Q: The target is a bacterial DUF86 domain-containing protein, with this sequence: MTNPSPLPRLTDIVEAIERIYKALGNISTFDDFKTDWQLQWIVERGVEIVSEASRHLSVELKERHPDIPWPKVAGIGNIIRHDYENVSLPIMWRLLEEYLPALEKVCRHELEVEIARRKTQQ
The binder is a nanobody, which starts as: QVQLVESGGGLVQPGRSLRLSCAASGYTGSIFRMAWYRQAPGKQRELVASITIGGRTDYADSVKGRFTISRDNGKNTVYLQMNSLKPEDTAVYYCNVGSGKYWGQGTQVTVSS

Predicted structure:
């Protein structure tokens, strides 16, 4: 029996979110985001990493955090890949505004718990 | 047109506290990120703290643990609680929105014995 570890996936999520917000820098509006293709590419790639890693988190972990819209997080990568010109930009912006901060907090918490658990077991 | 009105600066003794406020008006959408900068004489303007609409904060290393940024999204107002003030915190403090596009007029903070 293999004991599943969320450590790699949680690490991927936290690091991607950190890089997204670092890249956003001082941007304050959707219009600034909409006119900056380099930033859009960075955010798009970071969001794809978050989305894919979230699909590999256990049901048990996700059930501990029901306020996170896990199906929406998991599905955003597909929306990005099938974008009709302008649809993905508002969706990514809403993710930056509403979902990523809460997801970051949850994933940091679960990461800390997993690190502590591995120390006591190793 | 976006207008930024700062308040709360003043002259205080080392170790005391001040609370800065900045109200943003004239913007019809949500403001994703609001920030405080400061500029001391002879130095470049530097970021002190920033906060996003979702509550993610960043602080300059020199103020971590002493300053707290917060915001009221309903009023588009950002606050900076400055505790344990030191003479090196003396500067004009500016509110910022829009990656340097919109600045307040600045409020002087002087920390002196």
């Amino acid at each position: 029996m293999t004991n599943p570890s969320p450590l790699p996936r949680l690490t991927d999520i936290v690091e991607a979110i950190e890089r997204i917000y670092k890249a956003l820098g001082n941007i304050s509006t959707f219009d600034d985001f909409k006119t900056d293709w380099q930033l859009q590419w960075i955010v798009e790639r970071g969001v794809e990493i978050v989305s894919e890693a979230s699909r590999h988190l256990s049901v048990e972990l996700k059930e501990r955090h029901p306020d996170i819209p896990w199906p929406k997080v998991a599905g955003i990568g597909n929306i990005i890949r099938h974008d009709y010109e302008n649809v993905s930009l508002p969706i990514m912006w809403r993710l930056l505004e509403e979902y990523l901060p809460a997801l970051e907090k949850v994933c940091r918490h679960e990461l800390e718990v997993e690190i502590a658990r591995r120390k006591t077991q190793q | 047109q976006v207008q930024l009105v700062e308040s709360g600066g003043g002259l205080v003794q080392p170790g005391r506290s001040l609370r800065l406020s900045c109200a943003a008006s004239g913007y019809t959408g949500s403001i994703f990120r609001m920030a405080w900068y400061r500029q001391a004489p002879g130095k470049q303007r530097e970021l002190v703290a920033s906060i996003t609409i979702g509550g993610r904060t960043d602080y300059a290393d020199s103020v971590k643990g002493r300053f707290t940024i917060s915001r009221d999204n309903g009023k588009n107002t950002v606050y900076l609680q400055m505790n344990s003030l030191k003479p090196e915190d003396t500067a004009v403090y500016y509110c910022n929105v829009g990656s340097g596009k919109y600045w307040g007029q600045g409020t002087q903070v002087t920390v002196s014995s």
Where do they meet?

A: The site combines the target's G25 to T29 loop with helix residues including Y21, L24, W93, L96, E97, P101 and E104. All structures and outcomes here are predictions, not measurements. Numbering is sequential along each chain, with no antibody scheme.

The binder's F32, in CDR1, rests against target Y21, L24, S28, W93, L96 and E97. Binder R33 and CDR3's S99 hydrogen-bond to the target loop. In CDR2, I53 lies against target E97, and R56 forms a salt bridge with target E104.

Q: How does a variant with I53Y and S99T compare with the start?

A: It ranks worse. Binder I53 touches target E97, and S99 hydrogen-bonds to the backbone of target N26 and I27. Threonine's extra methyl might crowd that loop, but the variant's placement is too uncertain to show the cause.

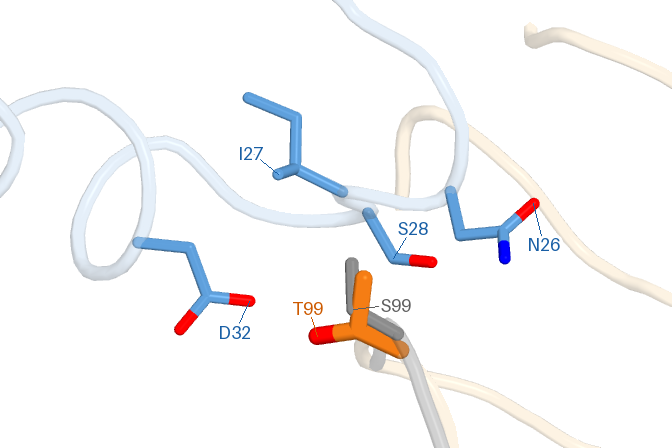
S99T is shown near target N26, I27 and S28, with the old side chain gray, the new one orange and target residues blue. Here and below, any dashes link polar atoms that lie close in one sampled model; the text goes by what most predictions agree on, which may be fewer bonds.

Q: What about F32Y with G54L?

A: This is a predicted loss, with no reliable binding geometry. Tyrosine brings a hydroxyl into F32's largely hydrophobic surroundings, and leucine adds bulk where binder G54 skims target E97 and P101. Either could be a poor fit.

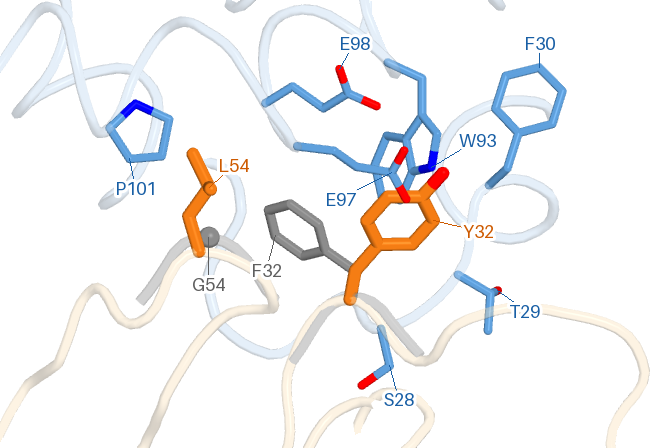
F32Y and G54L are laid onto the earlier pose near target W93, E97 and P101.

Q: And F32W, R33H and S99Q together?

A: The variant comes out behind in the prediction and cannot be placed with confidence. All three original residues contact the target loop. Histidine may be too short to replace R33's hydrogen bonds to target G25 and N26, while tryptophan and glutamine need more room.

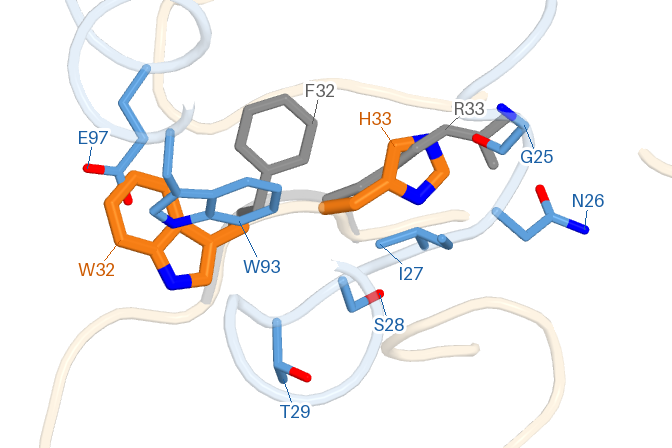
F32W and R33H are laid onto the earlier pose near target G25, N26, S28 and W93.

Q: What do T52I, R56H and G100N do?

A: They bring a large predicted gain, and this variant becomes the current lead. Binder I52 rests against target Y21, which threonine only grazed. H56 keeps its own Y21 contact, adds target P101, and replaces the salt bridge to E104 with a hydrogen bond. Losing arginine may also relieve repulsion from nearby target R108. Binder N100 only brushes target N26.

Elsewhere, binder G54 gains a backbone hydrogen bond with target E97, and S99 gains bonds to target S28. Binder Y27 loses its hold on target T29, and F32 loses its Y21 contact and backbone bond to S28. A better CDR2 fit is plausible, but no single mutation can take the credit.

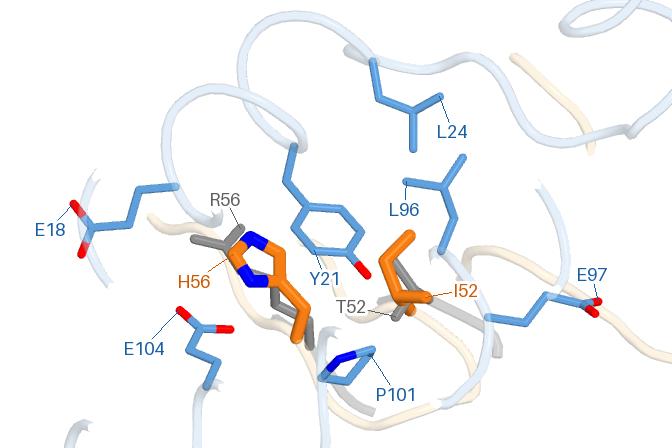
R56H and T52I are shown near target Y21, P101 and E104.

Q: Building on that lead, how do R33K, G55D and G98A fare?

A: The modelled interaction gets much weaker, and no dependable arrangement emerges. In the lead, binder R33 lies against target N26, while G55 and G98 lightly touch target P101 and S28. Replacing the glycines may restrict the binder's loops, and aspartate adds negative charge near an acidic surface.

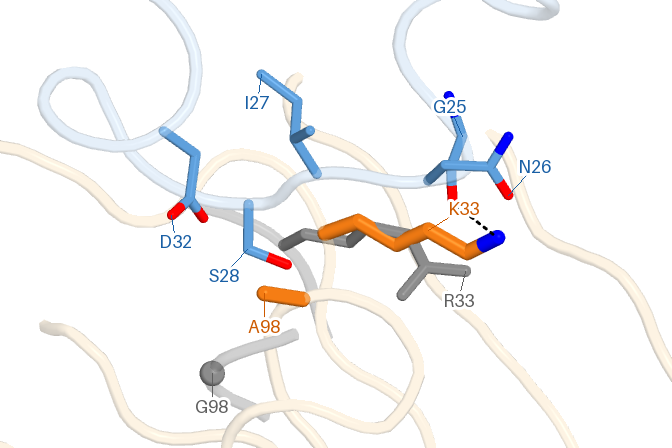
R33K and G98A are shown near target N26, S28 and D32.

Q: What happens with G54A and G98N?

A: By the model, this variant is far less likely to bind, and its position is unresolved. Binder G54 makes a backbone hydrogen bond with target E97, an approach that even a methyl group might obstruct. Asparagine could also crowd target S28.

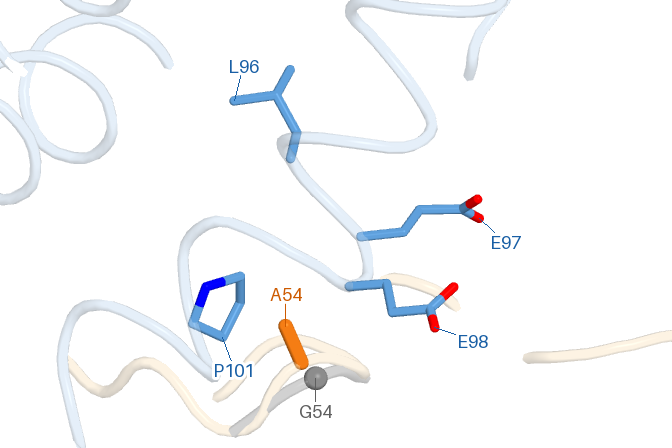
G54A is laid onto the earlier pose near target L96, E97 and P101.

Q: How about F32W, G98S and S99T?

A: That combination ranks worse, with a shifted pose. Binder W32 retains phenylalanine's contacts and regains target Y21 and the backbone bond to S28. Binder S98 hydrogen-bonds to target S28 and D32, and R33 to N26 and S28.

However, T99 loses serine's hydrogen bonds and only grazes target N26. Binder G54 loses its bond to target E97, and H56 leaves P101. The new contacts apparently fail to make up for those given up.

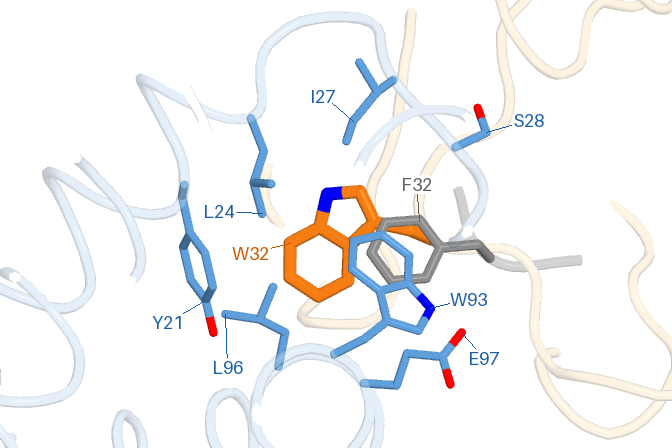
F32W is shown among target Y21, L24, W93, L96 and E97.

Q: What follows from F32G with N100D?

A: A large predicted loss follows, without a trustworthy pose. Glycine removes the ring that covers target L24, W93 and L96. That seems a likelier cause than the new charge at binder position 100, which hardly meets target N26, though the two are not separated.

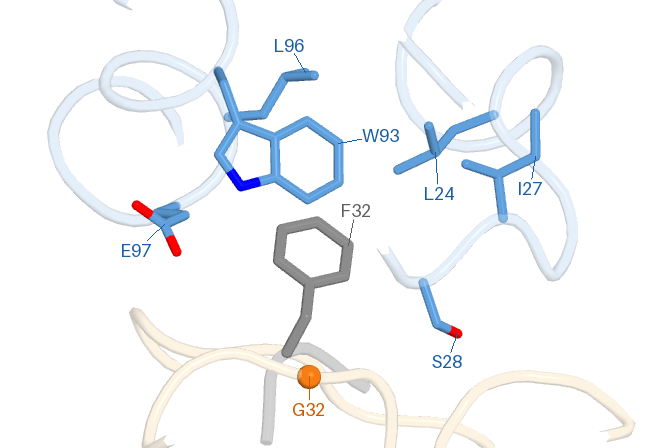
F32G is laid onto the earlier pose near target L24, W93 and L96.

Q: How do I52V and I53Y compare with the lead?

A: They come out ahead in the prediction, and this variant is now the current lead. The smaller V52 contacts target E97 instead of Y21, and Y53 lies against E97 as isoleucine did. Binder S30 gains a hydrogen bond to E97, and R33 gains bonds to the backbone of target G25 and I27, while S99's backbone lets go of target S28.

The pair may seat the neighboring loops better. I53Y also appears in the losing variant with S99T, so its effect may depend on the residues that accompany it.

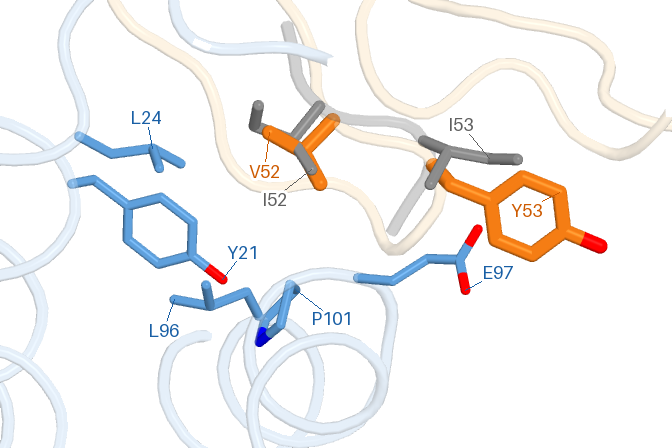
I52V and I53Y are shown near target Y21, L96 and E97.

Q: From there, what about F32Y, R33K and Y53F?

A: Although chemically conservative, they rank far worse and leave the docking uncertain. Binder R33 hydrogen-bonds to target G25, I27 and S28, a spread that lysine's single amino group may not cover. Adding a hydroxyl near target W93 or removing one near E97 could also matter.

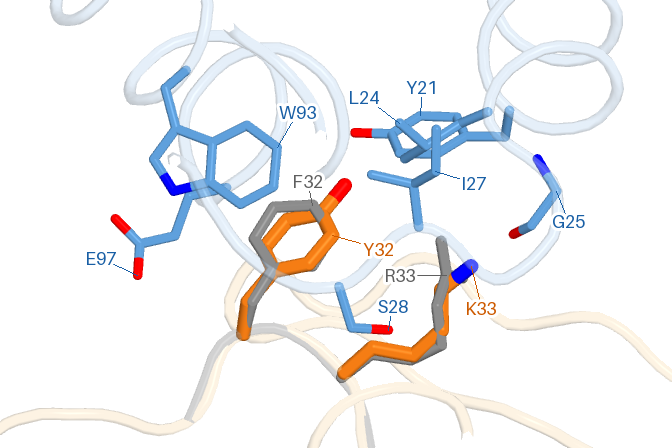
F32Y and R33K are laid onto the earlier pose near target G25, I27, S28 and W93.

Q: And R33M, G98D and S99A?

A: Predicted binding gets much weaker, with no settled placement. Methionine and alanine lack the side-chain donors that binder R33 and S99 offer the target loop. Aspartate at binder position 98 may also be repelled by target D32.

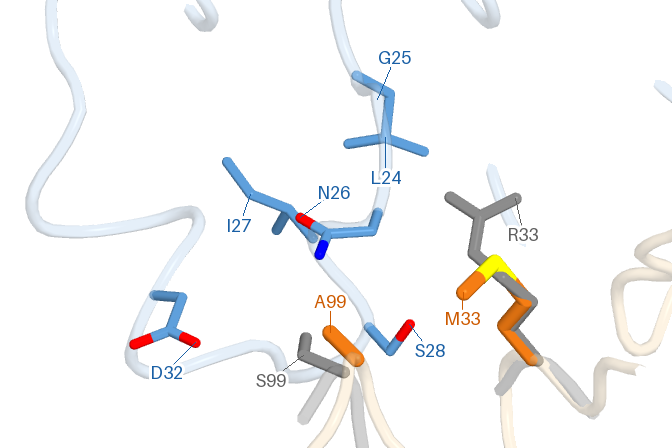
R33M and S99A are laid onto the earlier pose near target G25, N26, I27 and S28.

Q: What does R33Y with H56S give?

A: It falls far behind in the prediction, and its contacts cannot be read reliably. Tyrosine is unlikely to reproduce arginine's bonds to the target loop. Serine is probably too small to span target Y21, P101 and E104 as binder H56 does.

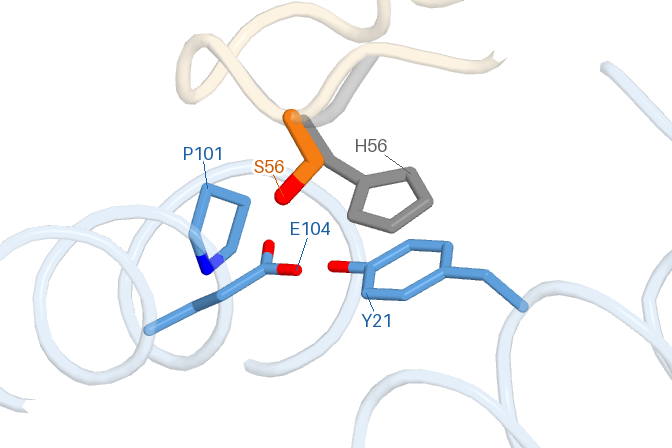
H56S is laid onto the earlier pose near target Y21, P101 and E104.

Q: How do V52H and G98N do?

A: The model makes binding far less likely and offers no firm pose. Histidine puts a larger, polar ring where binder V52 meets target E97. G98N appears in another large loss too, which casts suspicion on it without isolating it.

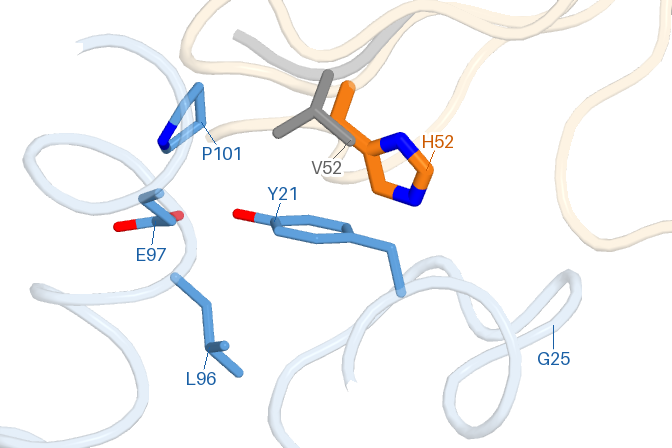
V52H is shown near target Y21, L96 and E97.

Q: What about Y53H and H56M?

A: The result is a large predicted loss, with the geometry in doubt. Methionine cannot replace binder H56's hydrogen bond to target E104, and histidine offers target E97 a smaller ring than Y53 does. Either may loosen CDR2.

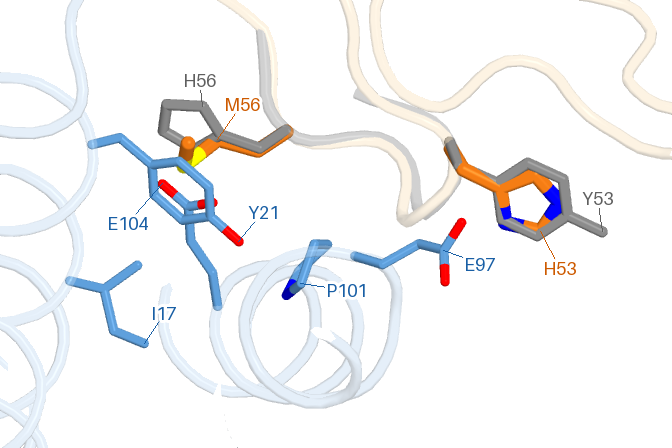
H56M and Y53H are laid onto the earlier pose near target Y21, E97 and E104.

Q: And S30G with G54L?

A: This variant ranks far worse and is not convincingly docked. Both binder positions hydrogen-bond to target E97 in the lead. Glycine removes S30's hydroxyl, and leucine may push the backbone at position 54 out of reach.

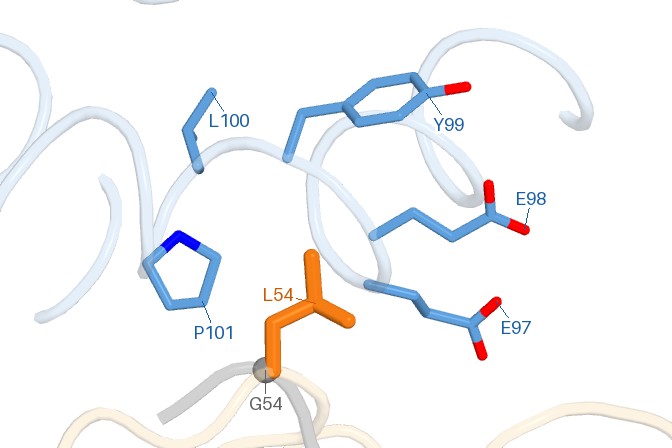
G54L is shown near target E97, E98 and P101.

Q: What is the effect of Y27F and S30Y?

A: The modelled interaction weakens sharply, and the pose is unclear. Binder Y27 only skims target T29, so its contacts explain little. Tyrosine at binder position 30 may be too long to keep serine's hydrogen bond to target E97.

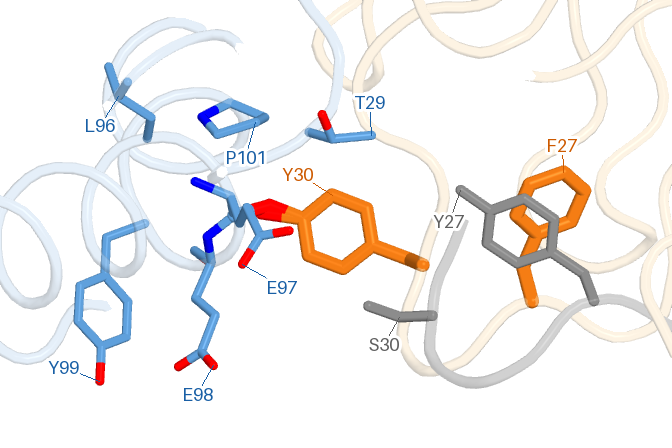
S30Y and Y27F are shown near target T29, E97 and E98.

Q: How do F32N, S99V and N100F fare?

A: They come out far behind, with no credible predicted complex. Asparagine puts a small polar group against target L24, W93 and L96, and valine lacks binder S99's hydroxyl for bonding to the target loop. Phenylalanine adds bulk at a position that only brushes target N26.

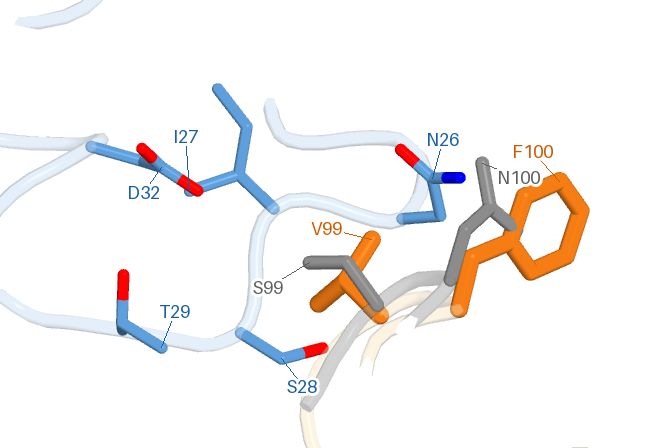
S99V and N100F are laid onto the earlier pose near target N26, I27 and S28.

Q: Which design is best overall?

A: It is the lead carrying T52V, I53Y, R56H and G100N relative to the start. It ranks far better than the starting design, with a moderately confident predicted interface.
Its sequence is: QVQLVESGGGLVQPGRSLRLSCAASGYTGSIFRMAWYRQAPGKQRELVASIVYGGHTDYADSVKGRFTISRDNGKNTVYLQMNSLKPEDTAVYYCNVGSNKYWGQGTQVTVSS

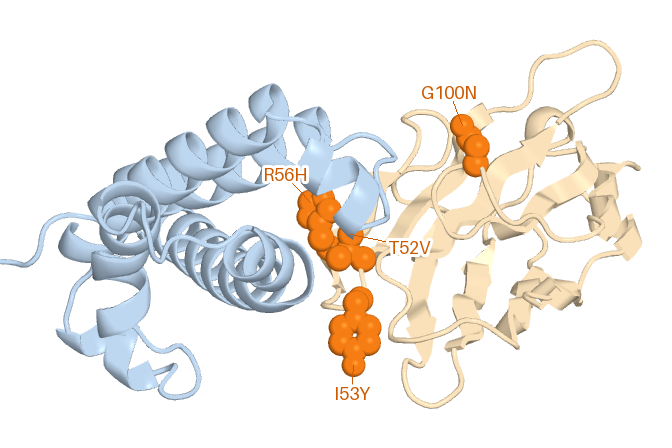
The whole final complex is shown with the target pale blue, the binder pale orange and side chains that differ from the start as orange spheres.

Q: What does this target want from a binder?

A: The predictions favor phenylalanine at binder position 32, covering target L24, W93 and L96, with arginine at 33 and serine at 99 hydrogen-bonding to the target's G25 to S28 loop. Around target E97, they favor serine at binder position 30, compact valine at 52, tyrosine at 53 and glycine at 54 for a close backbone approach. Histidine at 56 suits target Y21, P101 and E104, and avoids placing arginine's charge near R108.

They disfavor variants that replace binder F32, R33 or S99, even conservatively, or add side chains at G54 or G98. Because every variant combines mutations, these preferences are inferences about individual positions.